Design review of a minibinder against a YpoC-like domain

The starting design is an 81-residue helical minibinder that lays its second and third helices against the target, a YpoC-like domain-containing protein from Bacillaceae.

Target sequence: MYGPFPAVKQFPSIAPDSFELMPAFLHEANYYHNKVVYQPWNKANFSECVKLVFDKWRQLKQEIQLFVKERDSNRLQQGLTIGVEYFLECLYWVNEKPVTFKNGLVDPSLEVKPFNLEDRLQFILKRLNGYHSFKQLDELYKELEKQFAIKLVRLKRSN

Starting design: SILDEYESLVLGFDIKGDSPDAEQARFLKNQILAVIKRLRKLKAKGKNQSESDKDEIAILEDRLDALVKGFRQVKAILEAQ

In silico complex, binder last:
């Protein structure tokens, strides 16, 4: 169901006191081990941390485009796997929540998400070495970034 | 309406085979139909649309245009085979 992603509890329990971009889910692993750690998803941090992850996707995307052109199936799969991991971080942190797989990849409580996200992720995860999966993943990022921008505008109006 | 036009486009093309392009075409067709259904529901609210509804309509209309463009491209590929 969830493709190649391990359970979050399987990640190393290193507890940095500042934001770390790599590896994916590092902050969640420390959080779930009850460590006092930096929380990218909280009210103070999520906007900046999400922007940094979107920037990382833009860098990764350029590498994936090369793998597609070269028809390098193994590197495409590796790149798209990392791309989905960053997408999940963006998704949950936009909702001010840590990543969790307790209720599937897309927790039912997530209010901010691309339309038909579950079906679109399943398409991508079944085809992690496919050109069409890269296109679909990039569309998910673009839509989530639009949703993120709308959330930020709404938060300004609330204040 | 443009929604009726796009619905007719995807329903009127018989997608055959199991190639990656055929799988993509079926996926796009299903996504287009789902977006159209949601847009019709939101637009039926008329003056009762919230600001959230109006934002969602704008996002979905942009997505629909991109989906239809992608569907036309993959349809052309499949027709050339």
């Amino acid at each position: 169901m969830y493709g190649p992603f391990p359970a979050v509890k399987q990640f190393p329990s290193i507890a940095p006191d500042s934001f770390e971009l790599m590896p994916a889910f590092l902050h969640e692993a420390n959080y779930y081990h009850n460590k006092v750690v930096y929380q990218p998803w909280n009210k103070a941090n999520f906007s900046e941390c999400v922007k940094l992850v979107f920037d990382k996707w833009r860098q990764l995307k350029q590498e994936i485009q090369l793998f597609v052109k070269e028809r390098d199936s193994n590197r495409l799969q590796q790149g798209l796997t990392i791309g989905v991991e960053y997408f999940l971080e963006c998704l949950y942190w936009v909702n001010e929540k840590p990543v969790t797989f307790k209720n599937g990849l897309v927790d039912p409580s997530l209010e901010v998400k691309p339309f038909n996200l579950e079906d679109r992720l399943q398409f991508i995860l079944k085809r992690l070495n496919g050109y069409h999966s890269f296109k679909q993943l990039d569309e998910l990022y673009k839509e989530l970034e639009k949703q993120f921008a709308i959330k930020l505008v709404r938060l300004k109006r609330s204040n | 309406s443009i929604l009726d036009e796009y619905e007719s486009l995807v329903l009127g093309f018989d997608i055959k085979g199991d190639s990656p392009d055929a799988e993509q075409a079926r996926f796009l067709k299903n996504q287009i139909l789902a977006v159209i259904k949601r847009l019709r529901k939101l637009k039926a609210k008329g003056k009762n649309q919230s600001e959230s509804d109006k934002d969602e309509i704008a996002i979905l209309e942009d997505r629909l245009d991109a989906l239809v463009k992608g569907f036309r491209q993959v349809k052309a590929i499949l027709e050339a085979q």

All structures and effects on binding here are computed predictions, presumably reasonable but never measured.

On binder helix 2, Asp21 and Gln24 meet target His132, Glu23 pairs with target Arg127, and Phe27 rests against target Arg120, Phe123 and Gln136. Binder Gln31 also touches Arg120, while binder Ala34, Val35 and Arg38 gather around target Phe115, joined by Leu60 from helix 3. Elsewhere on helix 3, Asp55 and Ile59 lie against target Ile150, Asp55 pairs with target Arg154, and Arg63 sits between target Arg120 and Glu143. Each variant is made from the incumbent, the best design so far.

Under A34S and S52D, predicted binding is better. On helix 2, Ala34 touched target Phe115, whereas serine hydrogen-bonds to target Asn116. On helix 3, Ser52 only grazed target Arg154, and aspartate forms a salt bridge with it. Either new polar contact could explain the gain, and both swaps are carried forward.

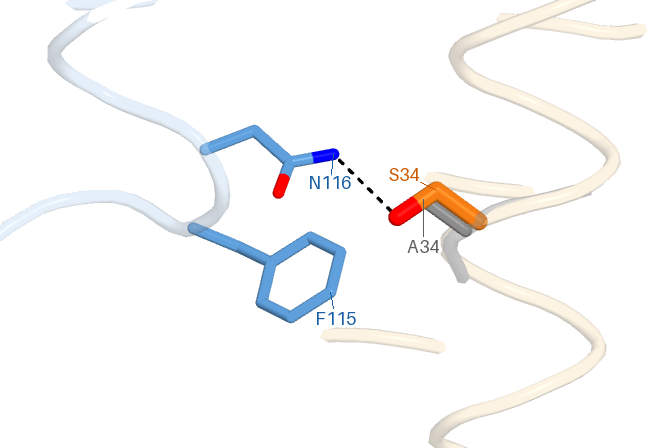
A34S beside target Phe115 and Asn116, with the old side chain gray, the new one orange and target residues blue. The close-ups each come from a single predicted structure, whose polar contacts are dashed; the discussion ignores those that don't recur across predictions.

Flagging F27L with Q31W: probably far looser than the incumbent. Phe27 lay against target Arg120, Phe123 and Gln136, and Gln31 had gained a hydrogen bond to target Asn116. The variant cannot be placed reliably on the target. Losing the flat ring or forcing in a bulky tryptophan could each be responsible.

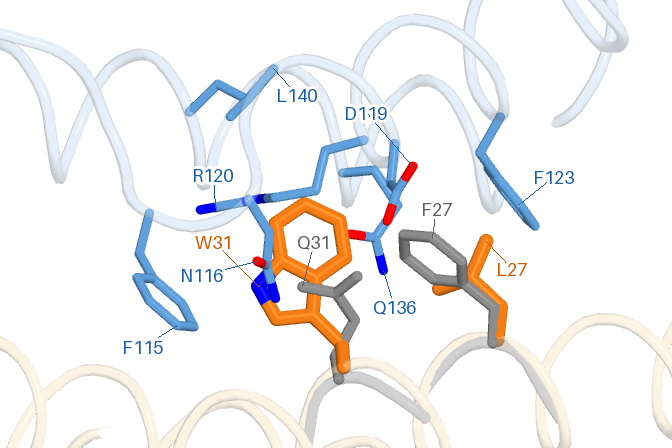
F27L and Q31W overlaid on the earlier pose, near target Asn116, Arg120, Phe123 and Gln136.

Taken together, I59V and L60M appear to disfavor predicted binding. Ile59 rested on target Ile150, but the shorter valine only brushes it and Gln147. Methionine keeps the contact Leu60 had with target Phe115. Thinner packing at 59 is a plausible cause, though the swaps are not separated.

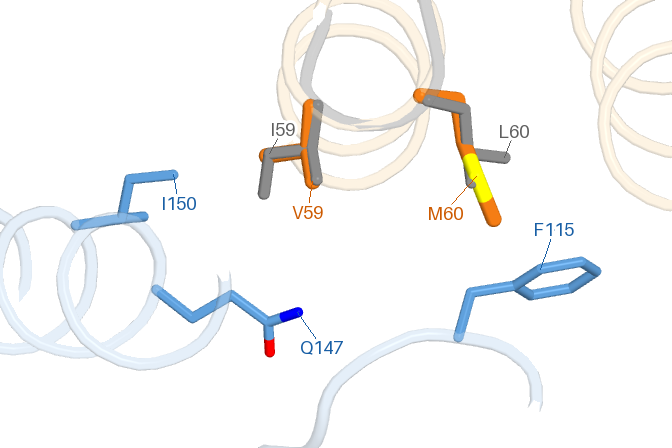
I59V and L60M with target Phe115, Gln147 and Ile150.

For the D21G and F27Y variant, predicted binding deteriorates sharply, and no dependable pose emerges. Glycine removes the side chain that hydrogen-bonded to target His132 and tends to loosen helices. Tyrosine adds a hydroxyl that may not fit beside target Phe123. Either could do the damage.

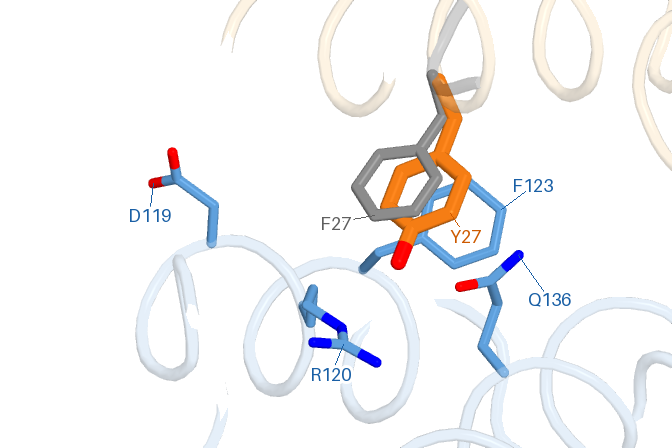
F27Y overlaid on the earlier pose, among target Asp119, Arg120, Phe123 and Gln136.

Under I59N, binding is predicted to be much worse. A polar amide replaces the hydrocarbon that lay on target Ile150, and the binder's placement becomes uncertain. Since this swap comes alone, it suggests that position 59 needs nonpolar packing.

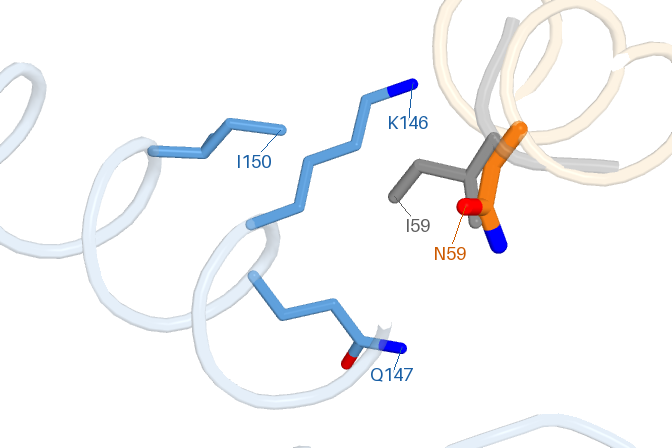
I59N near target Lys146, Gln147 and Ile150.

Flagging R63Y: predicted to be far tighter than the incumbent. Arg63 made a salt bridge to target Glu143 but held its positive charge close to target Arg120. Tyrosine lies against Arg120 and hydrogen-bonds to it, while binder Ile59 gains contact with target Glu143 and Lys146. Replacing repulsion with a compatible partner apparently outweighs the lost bridge. The swap is kept.

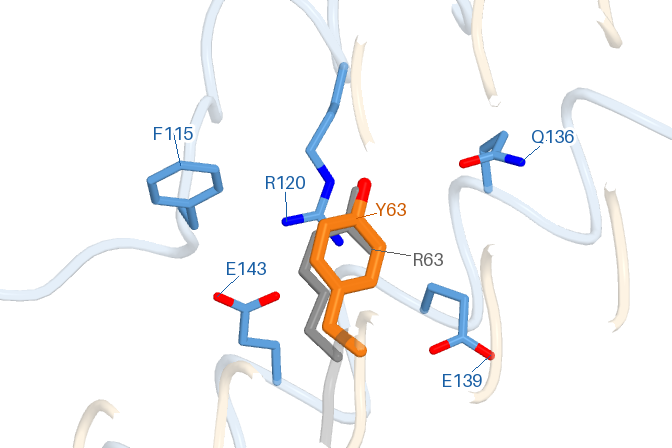
R63Y among target Arg120, Gln136, Glu139 and Glu143.

Taken together, V35A, R38M and I59D appear to disfavor modelled binding strongly, leaving no trustworthy pose. The first two alter side chains that flanked target Phe115, and the third puts a negative charge where isoleucine touched target Glu143, Lys146 and Ile150. The I59N result makes aspartate a suspect, but all three may contribute.

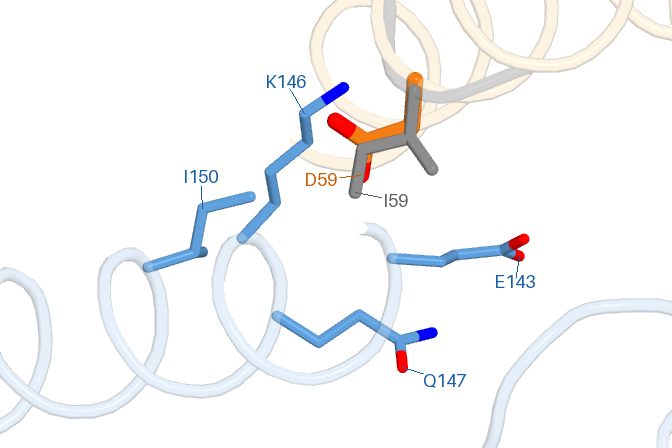
I59D overlaid on the earlier pose, near target Glu143, Lys146 and Ile150.

For the R38F variant, expected binding deteriorates severely. Arg38 lay against target Phe115, and although two aromatic rings might seem a natural pair, the variant finds no convincing placement. The site may need arginine's flexibility or charge, but the contacts do not settle this.

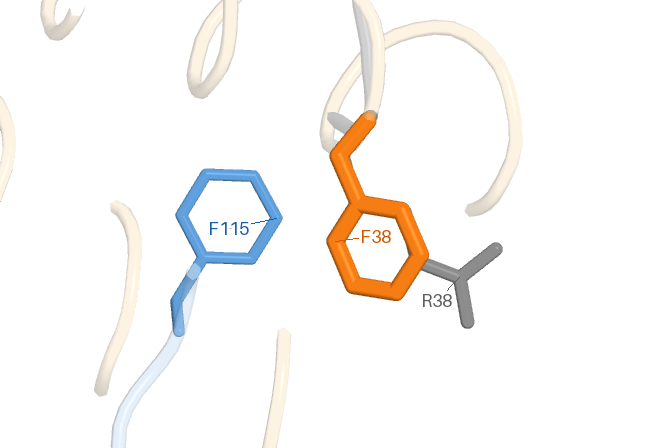
R38F overlaid on the earlier pose, beside target Phe115.

Under Q24W, I32T and Q73E, computed binding is better. Gln24 rested only on target His132, whereas tryptophan's broad ring also covers Phe123, Lys135 and Gln136. Binder Tyr63 gains a hydrogen bond to target Gln136 and contact with Glu139. Positions 32 and 73 make no lasting target contact before or after, so tryptophan is the likeliest contributor, though it is not isolated. All three swaps enter the incumbent.

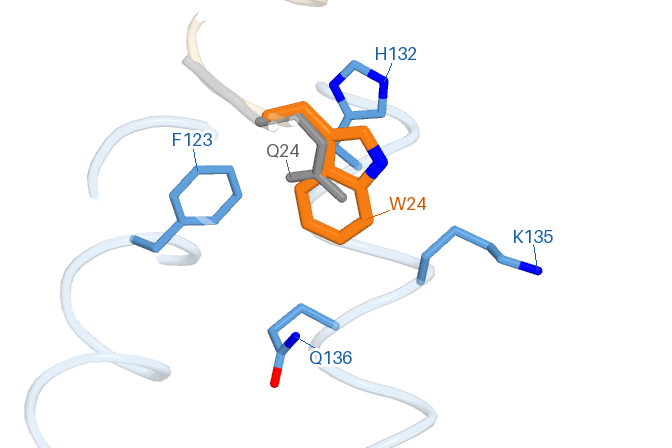
Q24W with target Phe123, His132, Lys135 and Gln136.

Flagging E23R, D55G and Y63L: probably looser than the incumbent, by prediction. Arg23 turns a salt bridge with target Arg127 into a meeting of like charges. Gly55 gives up the bridge to target Arg154 and most contact with Ile150. Leu63 touches target Phe115 and Arg120 but lacks tyrosine's hydrogen bonds. Each swap removes a polar interaction, so the cost may be shared.

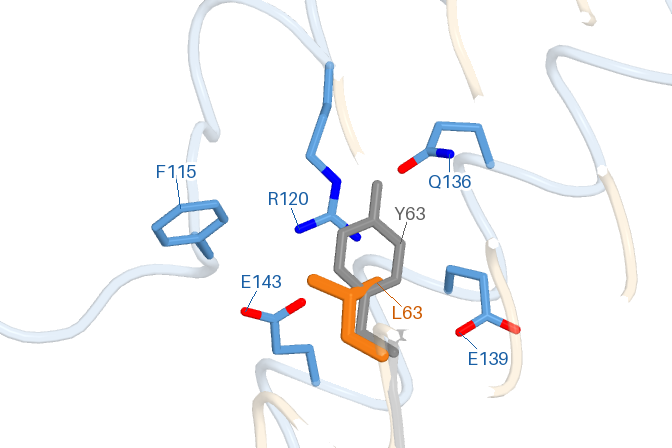
Y63L with target Phe115, Arg120, Gln136 and Glu139.

Taken as a set, W24T, D62Q and A66L appear binding-neutral in the prediction. Threonine keeps target Phe123 and His132 but loses Lys135 and Gln136. On helix 3, Gln62 trades a salt bridge with target Lys146 for hydrogen bonds to it and Glu139. Leu66 reaches target Lys135 and Glu139, where alanine only skimmed the latter. Gains may offset losses, and the incumbent stays.

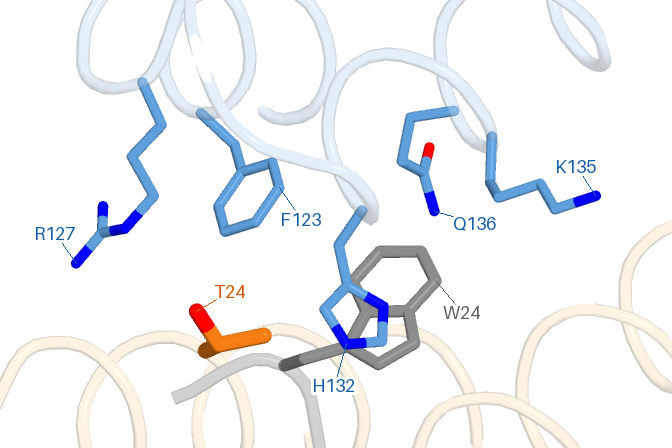
W24T beside target Phe123, His132, Lys135 and Gln136.

For the F27S and D62W variant, predicted binding falls steeply. Ser27 retains target Phe123 but no longer reaches Arg120 or Gln136. Trp62 exchanges its salt bridge for contact with target Lys142, Glu143 and Lys146, and binder Tyr63 loses its hydrogen bond to Gln136. The added bulk at 62 may fail to compensate for a gap at 27, or may itself disturb the fit.

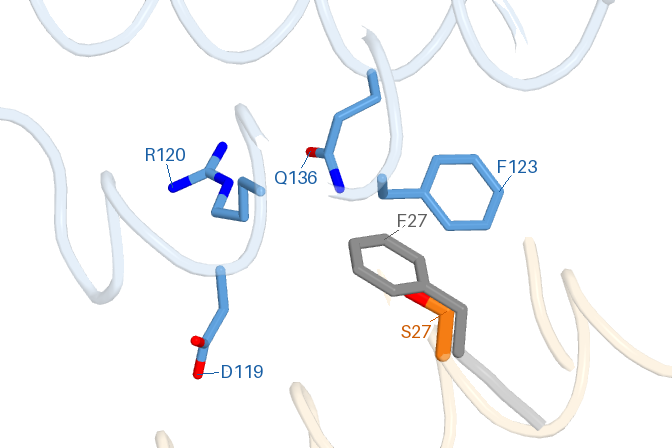
F27S among target Asp119, Arg120, Phe123 and Gln136.

Under F27P and A66P, modelled binding is far worse, with no reliable bound arrangement. The Phe27 ring is lost, and Ala66, at the fringe of target Glu139, is also replaced. Proline cannot donate a backbone hydrogen bond, so it probably distorts both contact helices.

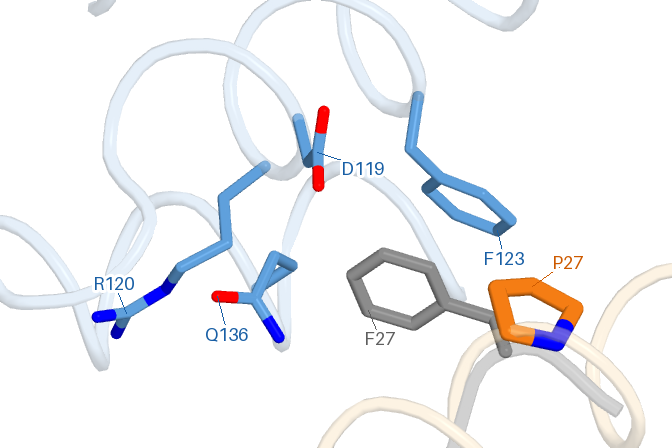
F27P overlaid on the earlier pose, near target Arg120, Phe123 and Gln136.

Flagging V35I: predicted to be about indistinguishable from the incumbent. Isoleucine touches target Phe115 as valine did, and binder Gln31 recovers a hydrogen bond to target Asn116. The extra carbon seems tolerated without clear benefit, and Val35 stays.

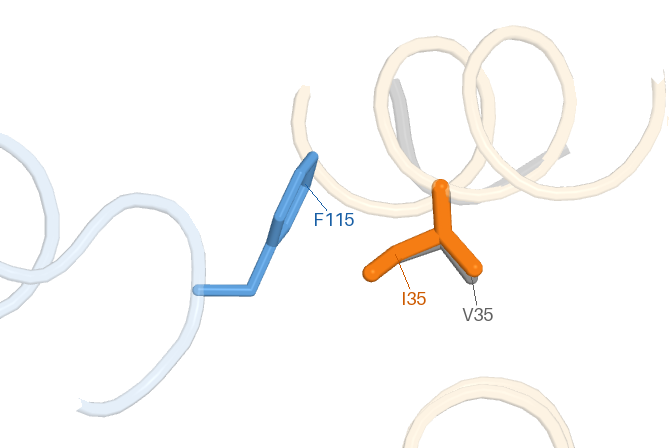
V35I beside target Phe115.

Taken on its own, Y63K appears to disfavor computed binding heavily. Lysine forms a salt bridge with target Glu143, but forfeits the hydrogen bonds to target Arg120 and Gln136 and returns a positive charge to the vicinity of Arg120. This echoes the starting arginine and supports the inference that a cation fits poorly here.

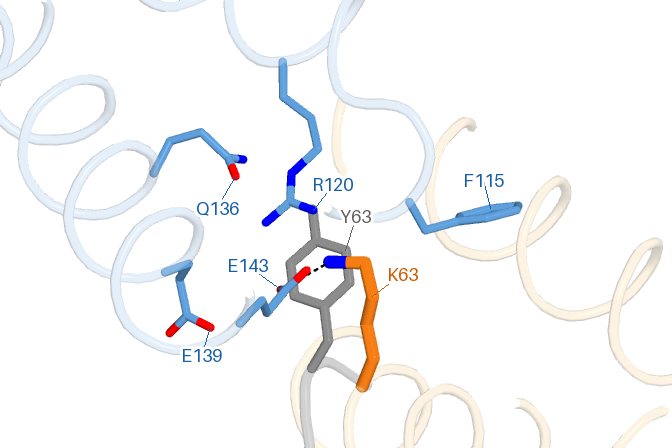
Y63K with target Arg120, Gln136, Glu139 and Glu143.

For the Y63F and A66L variant, binding is expected to deteriorate. Phe63 still lies on target Arg120, but without a hydroxyl it hydrogen-bonds to neither Arg120 nor Gln136. Leu66 makes fuller contact with target Glu139 than alanine did. A66L also appeared in a neutral variant, which points toward the missing hydroxyl without proving it responsible.

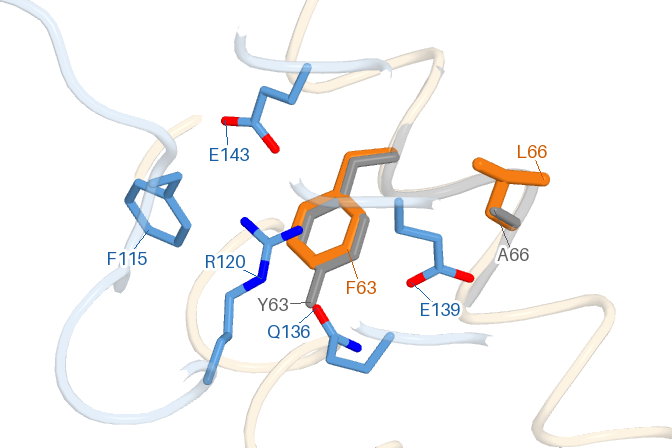
Y63F and A66L near target Arg120, Gln136 and Glu139.

Under D62Y, predicted binding is essentially unaffected. The salt bridge from Asp62 to target Lys146 gives way to a ring resting against the same lysine. One contact seems to substitute for the other, and Asp62 is retained.

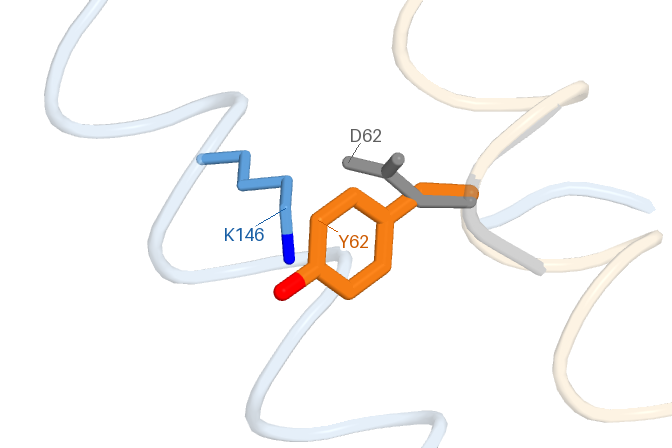
D62Y beside target Lys146.

The best design overall carries Q24W, I32T, A34S, S52D, R63Y and Q73E. It is predicted to bind far better than the start, with a confidently modelled interface.

Final sequence: SILDEYESLVLGFDIKGDSPDAEWARFLKNQTLSVIKRLRKLKAKGKNQSEDDKDEIAILEDYLDALVKGFREVKAILEAQ

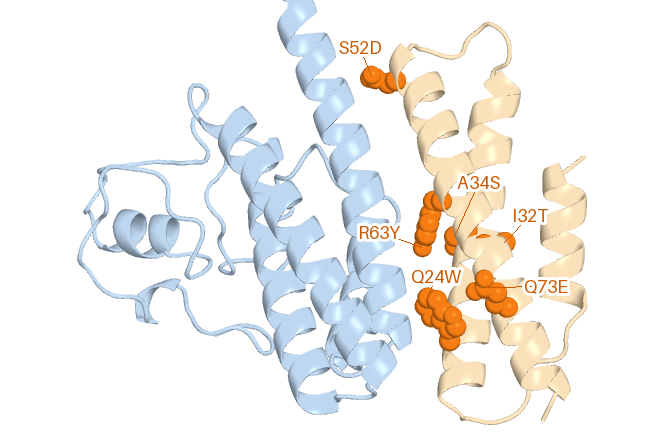
The final complex, with the target pale blue, the binder pale orange and side chains that differ from the start as orange spheres.

The predictions favor a binder that covers the target's Arg120, Phe123 and Gln136 with aromatic side chains. The clearest preference is for tyrosine at binder position 63, whose uncharged ring and hydroxyl offer both packing and hydrogen bonds. Phe27 is worth preserving, since every variant replacing it fares far worse, although each carries another swap. Tryptophan suits position 24, but threonine is tolerated alongside changes at 62 and 66.

Around that center, the predictions favor nonpolar Ile59, with binder Ser34, Val35, Arg38 and Leu60 surrounding target Phe115. Acidic side chains at binder 23, 52 and 55 complement target Arg127 and Arg154. There is some freedom at 35, which accepts isoleucine, and at 62, which accepts tyrosine. The changes to avoid are positive charge at 63, polar side chains at 59, phenylalanine at 38 and, most likely, proline within either contact helix.